# Side-chain replacements in a minibinder for a Streptomyces anti-sigma factor antagonist

The target is an anti-sigma factor antagonist from Streptomyces. Its site is a largely helical surface where nonpolar side chains lie among charged and polar ones.

Target sequence: MSKTRTRSVPHPTEQPVRGATVLELRGEVDLARVPSLSARLDTLTAHGQPDLILDLRHVSFIDCAGLGVLCRARNRTLARQGRLRLVSDSGRFLRVLRHAGLSGVFEVHPHLPAGPTLTTATG

Starting binder, 66 residues: SLEELIARYSSSSDPRERRLGKLLKLFKEIRGIIKSPERRAEAIIAMAKLEGVEDPEEFARIVQSL

In silico complex, binder last:
Amino acid sequence: MSKTRTRSVPHPTEQPVRGATVLELRGEVDLARVPSLSARLDTLTAHGQPDLILDLRHVSFIDCAGLGVLCRARNRTLARQGRLRLVSDSGRFLRVLRHAGLSGVFEVHPHLPAGPTLTTATG
Amino acid sequence: SLEELIARYSSSSDPRERRLGKLLKLFKEIRGIIKSPERRAEAIIAMAKLEGVEDPEEFARIVQSL
């Protein structure tokens, strides 16, 4: 079988700035989840100018291990002049950020951005 | 060093030490985010209380000296 390049098909809407990757997280983001999640995020933030959206709307619990992973991803993204957005409409999550002194540190949106430029990935 | 302490506590079979490992990892990431030492101490104390650390204020003092 001829091997095509590993590139997936183009998005339905073509724009020159198709860089945003959406990673949906579900359930608990805690110490047990950290190794796999951190490895995925390290990969997504290793090159270029990362443009990531972490969809947290289905996250039921996050502790300081999970917050550490989010902070690491933020630090790595900003070091490459990229952008990290979190999607959450949860008052509980916003309170967790506030208790950790992280109010205003993350760009948080209640819904995924509308528009033609999203690349969806599930981690 | 901080990295050595993180490695030691995070790999411990003792749940109390694993909690310290989680807190040290968080501190490593927030010290470049929260620039005010007072605000960092408040954040670390708050999270240490939630994790059940015996003396959260002492923990925060030690961590900030690292």
């Amino acid at each position: 079988m001829s091997k095509t390049r590993t590139r997936s098909v183009p998005h339905p809407t073509e724009q020159p700035v198709r860089g945003a990757t959406v990673l949906e997280l579900r359930g608990e983001v805690d110490l047990a989840r950290v190794p796999s999640l951190s490895a995925r995020l390290d990969t997504l933030t290793a090159h270029g100018q990362p443009d990531l959206i972490l969809d947290l709307r289905h996250v039921s619990f996050i502790d300081c291990a999970g917050l550490g992973v989010l902070c690491r991803a933020r630090n790595r993204t900003l070091a490459r002049q990229g952008r990290l957005r979190l999607v959450s409409d949860s008052g509980r999550f916003l309170r967790v950020l506030r208790h950790a002194g992280l109010s205003g540190v993350f760009e948080v949106h209640p819904h995924l951005p509308a528009g033609p430029t999203l690349t969806t990935a599930t981690g | 060093s901080l990295e050595e302490l993180i490695a030691r506590y995070s790999s411990s079979s003792d749940p109390r030490e694993r909690r310290l490992g989680k807190l040290l990892k968080l501190f490593k990431e927030i010290r470049g985010i929260i620039k005010s030492p007072e605000r960092r101490a408040e954040a670390i104390i708050a999270m240490a209380k939630l994790e059940g650390v015996e003396d959260p204020e002492e923990f925060a003092r030690i961590v900030q000296s690292l």

The binder's second helix lies along target residues C64, L67, C71, R72 and N75, while its third helix meets target C64 and A100. All structures and binding outcomes here come from computation, and none has been checked by experiment.

Each variant is made from the reference, meaning the best design so far, and compared with it. Replacements carry forward only when a variant becomes the reference.

## K22H and A46M

How does the starting design respond to K22H with A46M?

It ranks about the same and remains the reference. In helix 2, H22 still touches target L31 and A65 but loses lysine's contact with C64 and salt bridge to D63. In helix 3, M46 rests against target H99, which alanine only grazes, and binder E29 gains a salt bridge to target R72. Gains and losses may cancel.

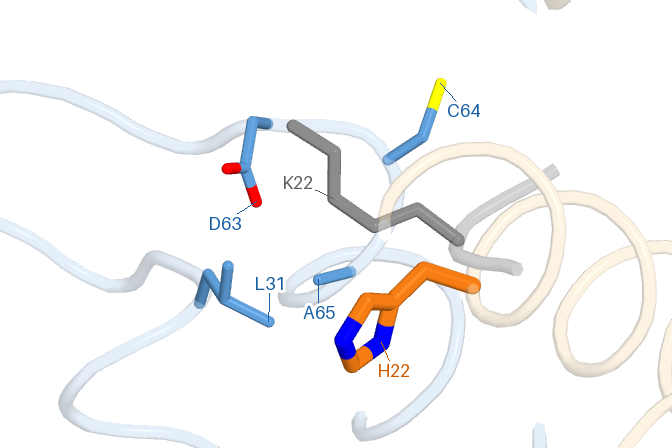
K22H beside target L31, D63, C64 and A65, with the old side chain gray, the new one orange and target residues blue. Each close-up shows one of several predicted models, with close polar atoms joined by dashes; the description keeps to bonds found in a majority of the models.

## E51D

What happens when E51D shortens an acidic side chain in helix 3?

The variant is predicted to bind worse. E51 lies against target C64 despite the nearby negative charge of D63. Aspartate keeps the charge with less reach for packing, a possible cause, though the variant cannot be placed reliably.

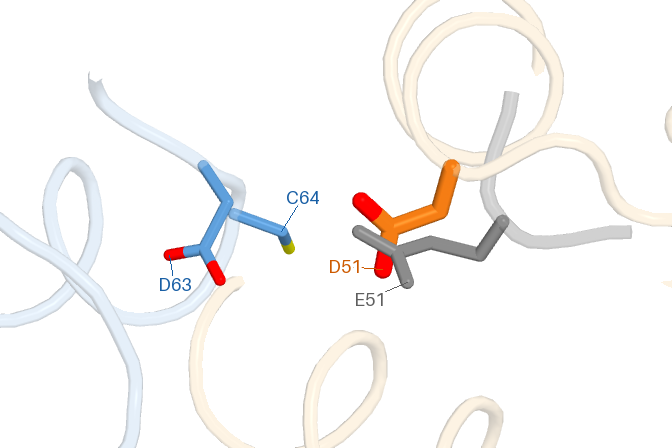
E51D near target D63 and C64.

## E29M

Does methionine suit helix 2 in E29M?

This variant is expected to be a much weaker binder. E29 lies against target C71 and R72 and hydrogen-bonds to N75. The new arrangement is uncertain, but methionine probably cannot supply glutamate's polar interactions.

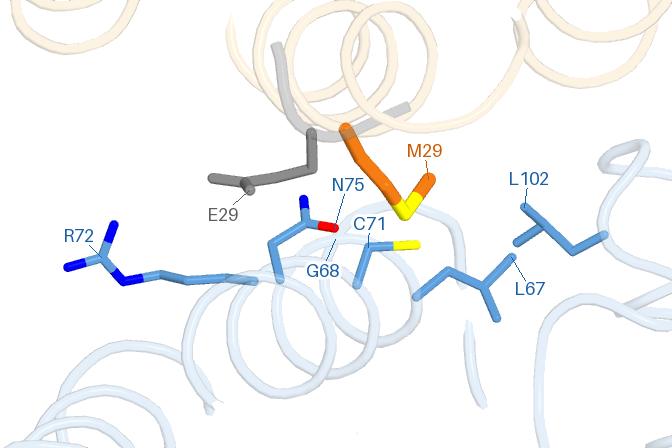
E29M laid onto the reference pose, near target C71, R72 and N75.

## Y9L and A43I

How do Y9L and A43I fare together?

The pair ranks lower. Y9 in helix 1 has no lasting target contact, whereas A43 in helix 3 sits against target A100. Isoleucine may crowd that spot, but there is no dependable model of the complex, and Y9L could also contribute.

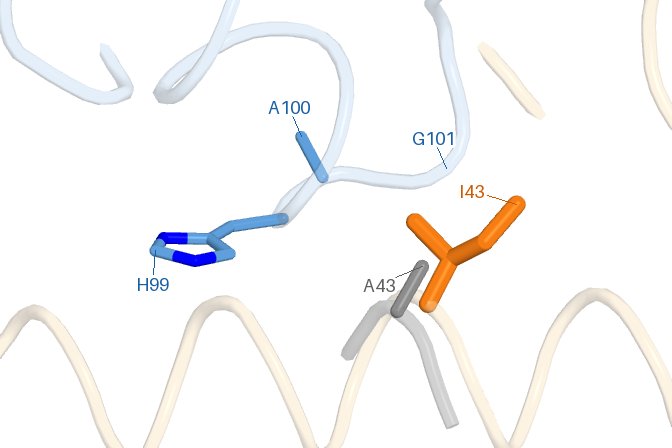
A43I near target H99, A100 and G101.

## G32Q and A46S

What follows from adding polar groups through G32Q and A46S?

The variant is predicted to bind far better and becomes the reference. Q32 in helix 2 reaches target N75, where glycine makes no steady contact, and the S46 hydroxyl hydrogen-bonds to the backbone of target H99. Binder I33 also gains contact with target L102, and binder L50 with H99. Both helices seem to fit more closely, though neither replacement can be credited alone.

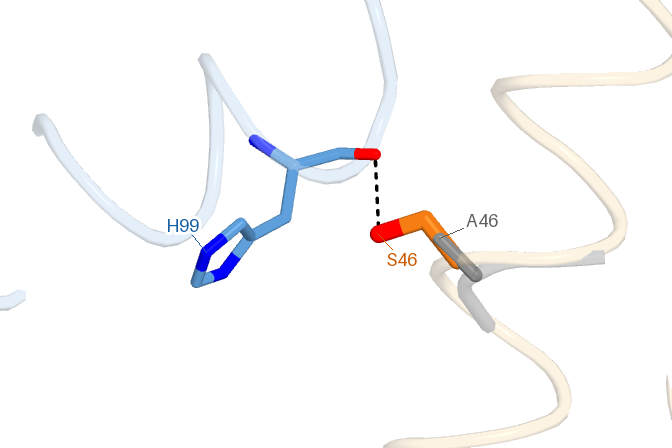
A46S beside target H99.

## L23V and L26K

What is the effect of replacing two helix 2 leucines through L23V and L26K?

The change is computed to be highly unfavorable. Both leucines touch target C64, and L26 also meets target L67. No reliable pose emerges, but a shorter valine and a charged lysine plausibly match this nonpolar patch poorly.

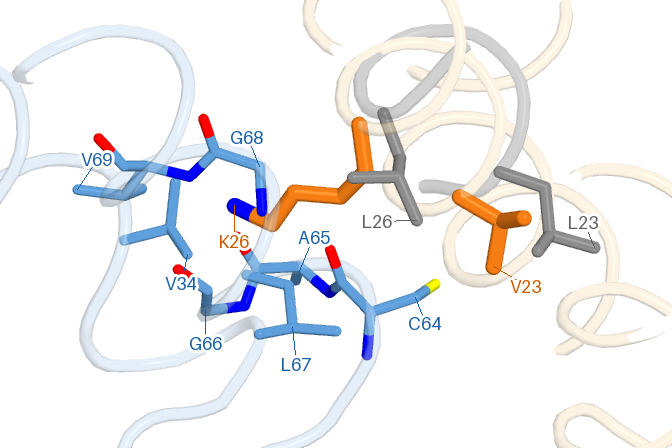
L23V and L26K laid onto the reference pose, near target C64, L67 and G68.

## E29Q and E51L

Where does the design rank when E29Q and E51L remove two negative charges?

It ranks far lower, with its placement unresolved. Glutamine changes the hydrogen-bonding group facing target N75, and leucine's side chain cannot make the bond that E51 now forms to the backbone of target C64. Either could matter.

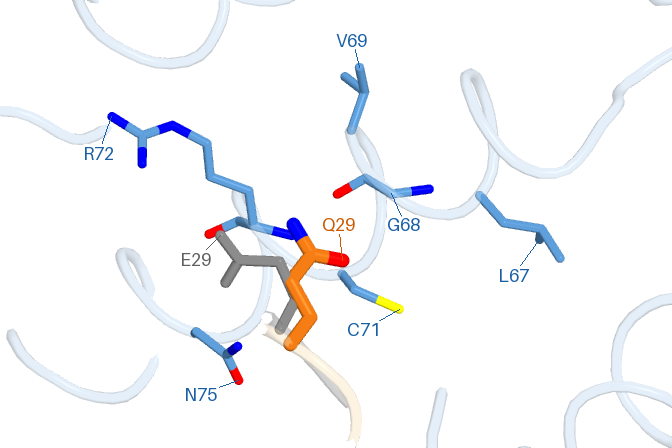
E29Q laid onto the reference pose, near target C71, R72 and N75.

## E51M

What does E51M do on its own?

It is predicted to destabilize the complex greatly. Methionine still touches target C64 and removes the like charge near D63, but the hydrogen bond to the C64 backbone disappears, as does binder A43's contact with target A100. These losses apparently outweigh any relief from repulsion.

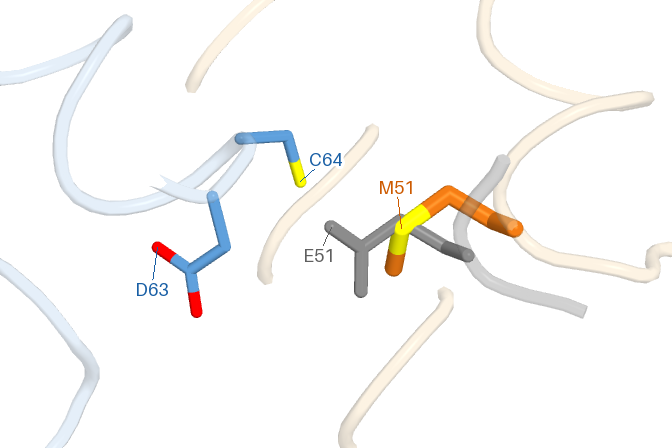
E51M beside target D63 and C64.

## L26M and M47L

Can leucine and methionine trade places through L26M and M47L?

A much weaker binder is expected. In the reference, both residues meet target C64 and L67, and M47 in helix 3 also reaches target A100. The variant's contacts are uncertain, but the result suggests that shape matters here as well as nonpolar character.

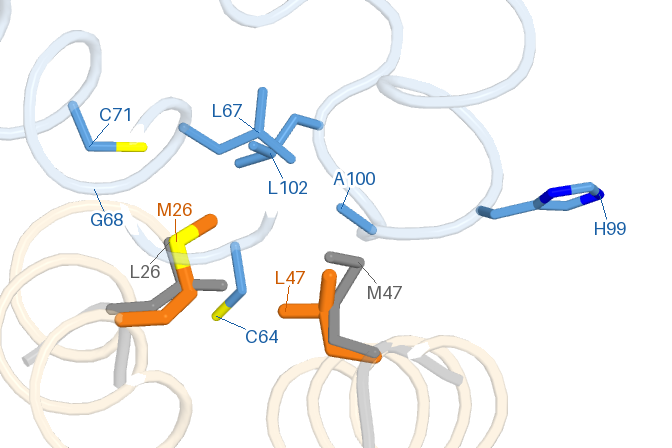
L26M and M47L among target C64, L67, H99 and A100.

## K25R

Does K25R, which keeps a positive charge in helix 2, make a difference?

It ranks higher and is carried forward. Neither side chain contacts the target steadily. Binder M47 loses its contact with target L67, and binder E51 its hydrogen bond to target C64, so that bond is evidently not essential. The contacts do not explain the gain.

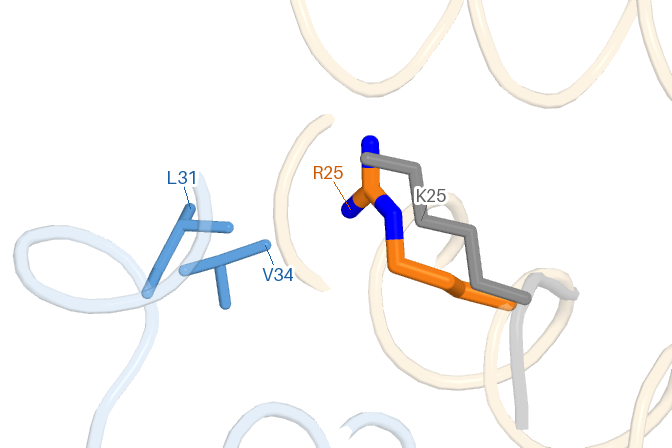
K25R with target L31 and V34.

## E29I and A43T

How do the branched side chains of E29I and A43T compare with the reference?

They are computed to be strongly unfavorable. I29 stays against target C71 and R72 but loses the hydrogen bonds to N75. New hydrogen bonds link binder T43, Q32 and E51 to target A100, N75 and C64, respectively, without making up the difference. Losing glutamate, enlarging position 43 or both may be responsible.

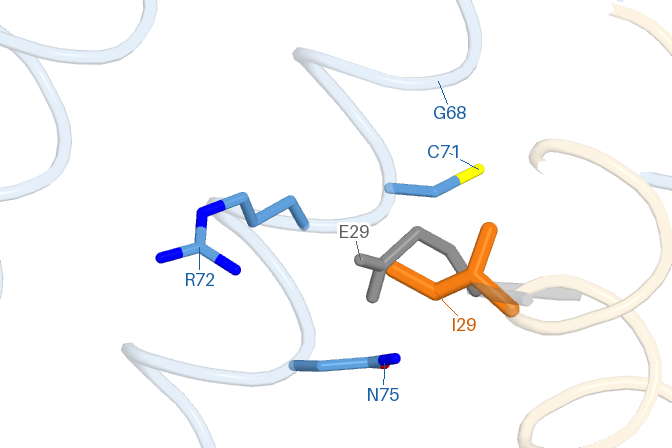
E29I near target G68, C71, R72 and N75.

## K22A and L50I

What comes of combining K22A with L50I?

The variant is expected to be a stronger binder and becomes the reference. A22 touches only target A65, giving up L31, C64 and the salt bridge to D63. In helix 3, I50 meets target H99 as leucine does. The salt bridge appears dispensable, but the contacts leave the improvement unexplained.

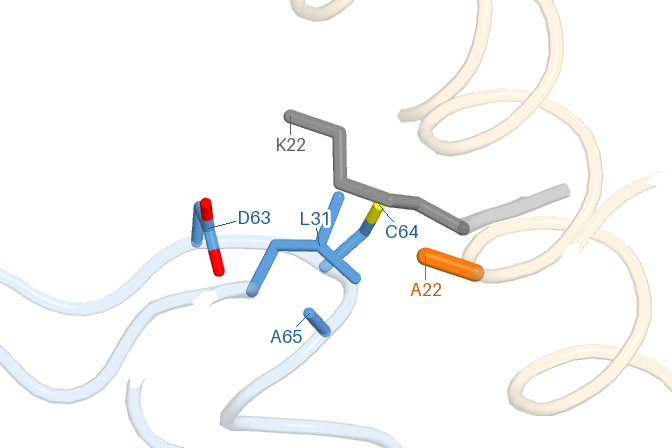
K22A near target L31, D63, C64 and A65.

## A22F and L23F

How does helix 2 take the neighboring aromatic rings of A22F and L23F?

The design is predicted to bind far worse. F22 adds contacts with target L31 and C64, but F23 loses leucine's hold on C64. Binder I33, I34 and M47 also part from target L102, G101 and H99, respectively, suggesting that the rings shift the binder.

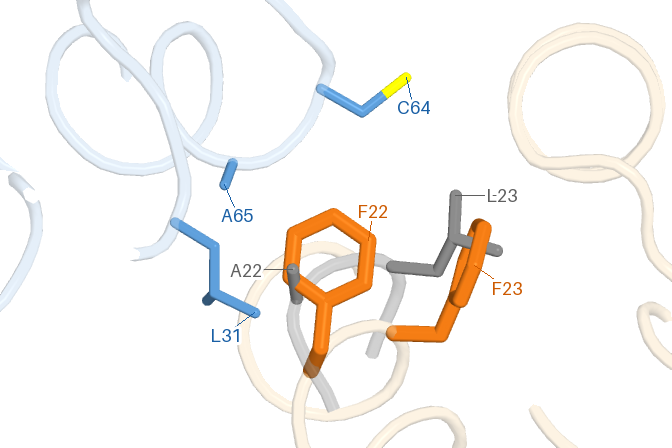
A22F and L23F near target L31, C64 and A65.

## A22T and M47L

What is predicted for A22T with M47L?

This pair ranks lower. T22 adds contact with target C64, while L47 keeps target C64 and A100 but misses H99. Binder I50 also loses H99, and binder L26 loses target G68. Methionine's longer reach may matter, although its effect is not isolated.

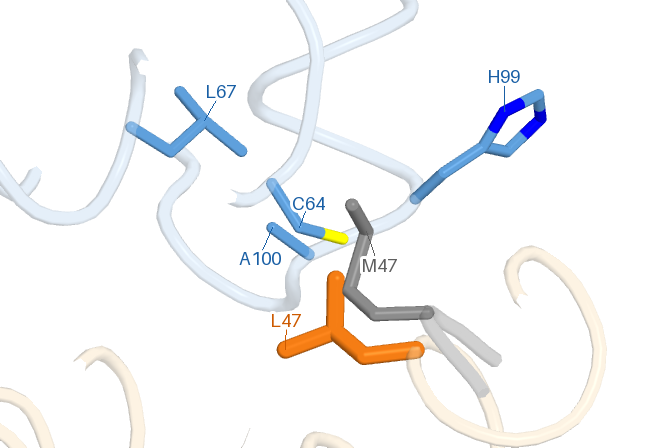
M47L near target C64, L67, H99 and A100.

## E29F and I33D

What if E29F and I33D move the acidic group one turn along helix 2?

The change is predicted to destabilize the complex severely. F29 spreads over target G68, C71, R72 and N75 without glutamate's hydrogen bonds. D33 forms a salt bridge to target R74 and keeps V105, but gives up isoleucine's packing against C71, N75 and L102. Binder S46 also loses its bond to target H99. The new charge pair seems a poor exchange.

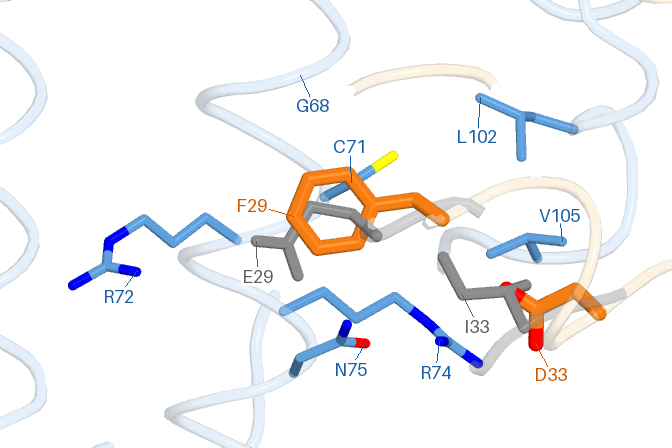
E29F and I33D near target C71, R72, R74, N75, L102 and V105.

## I33Y and E51M

How does I33Y fare alongside E51M?

The variant ranks far lower and has no trustworthy pose. Tyrosine may be too large for isoleucine's place among target C71, L102 and V105. However, E51M, beside target C64, is already very unfavorable alone in an earlier reference, so tyrosine's share is unknown.

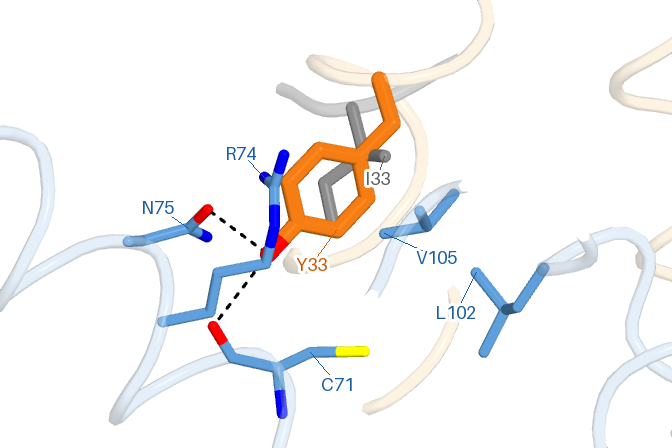
I33Y among target C71, R74, N75, L102 and V105.

## A43K

What does a long, charged side chain do in A43K?

Much worse binding is predicted. Lysine touches target G101 instead of A100, and binder M47 loses target H99. A small residue here probably lets helix 3 sit close, consistent with the lower ranks of the variants containing A43I and A43T.

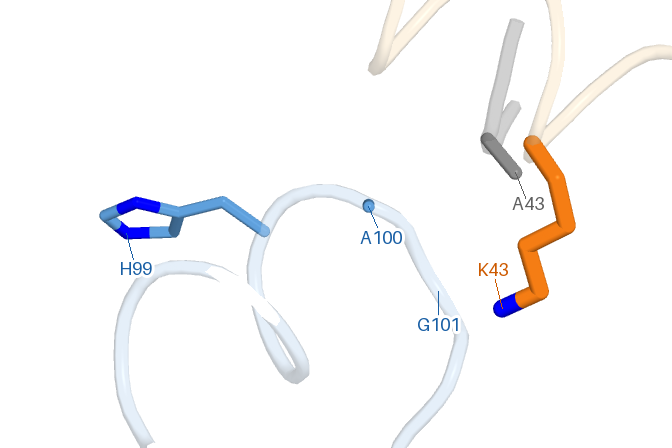
A43K beside target H99, A100 and G101.

## The design with K22A, K25R, G32Q, A46S and L50I

The best design overall carries these five replacements. It ranks far higher than the start, and its interface is predicted with confidence.

Final sequence: SLEELIARYSSSSDPRERRLGALLRLFKEIRQIIKSPERRAEAIISMAKIEGVEDPEEFARIVQSL

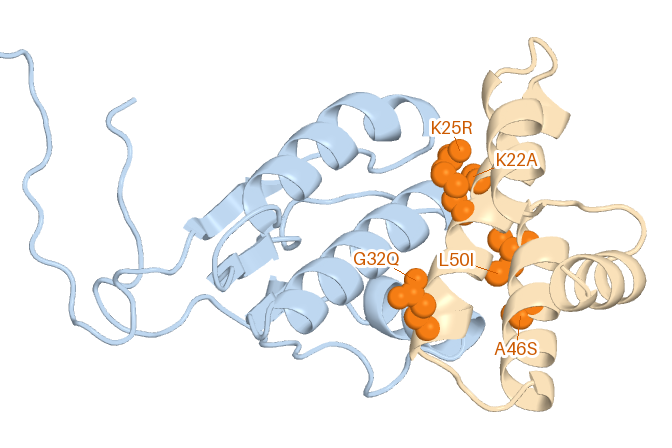
The final complex, with the target pale blue, the binder pale orange and side chains that differ from the start as orange spheres.

The predictions favor a nonpolar center, with binder L23, L26 and M47 around target C64, and binder I33 against target C71, L102 and V105. They also favor glutamate at binder position 29, hydrogen-bonded to target N75, and at 51, against target C64. Binder Q32 and S46 are favored as a pair, reaching target N75 and the H99 backbone, as are binder A22 and I50. Binder R25 is preferred for reasons the contacts do not show.

The predictions argue against enlarging binder A43 or replacing either glutamate. On the evidence of paired replacements, they also disfavor charge at binder positions 26 and 33, leucine at 47, and aromatic rings at 22 and 23 together.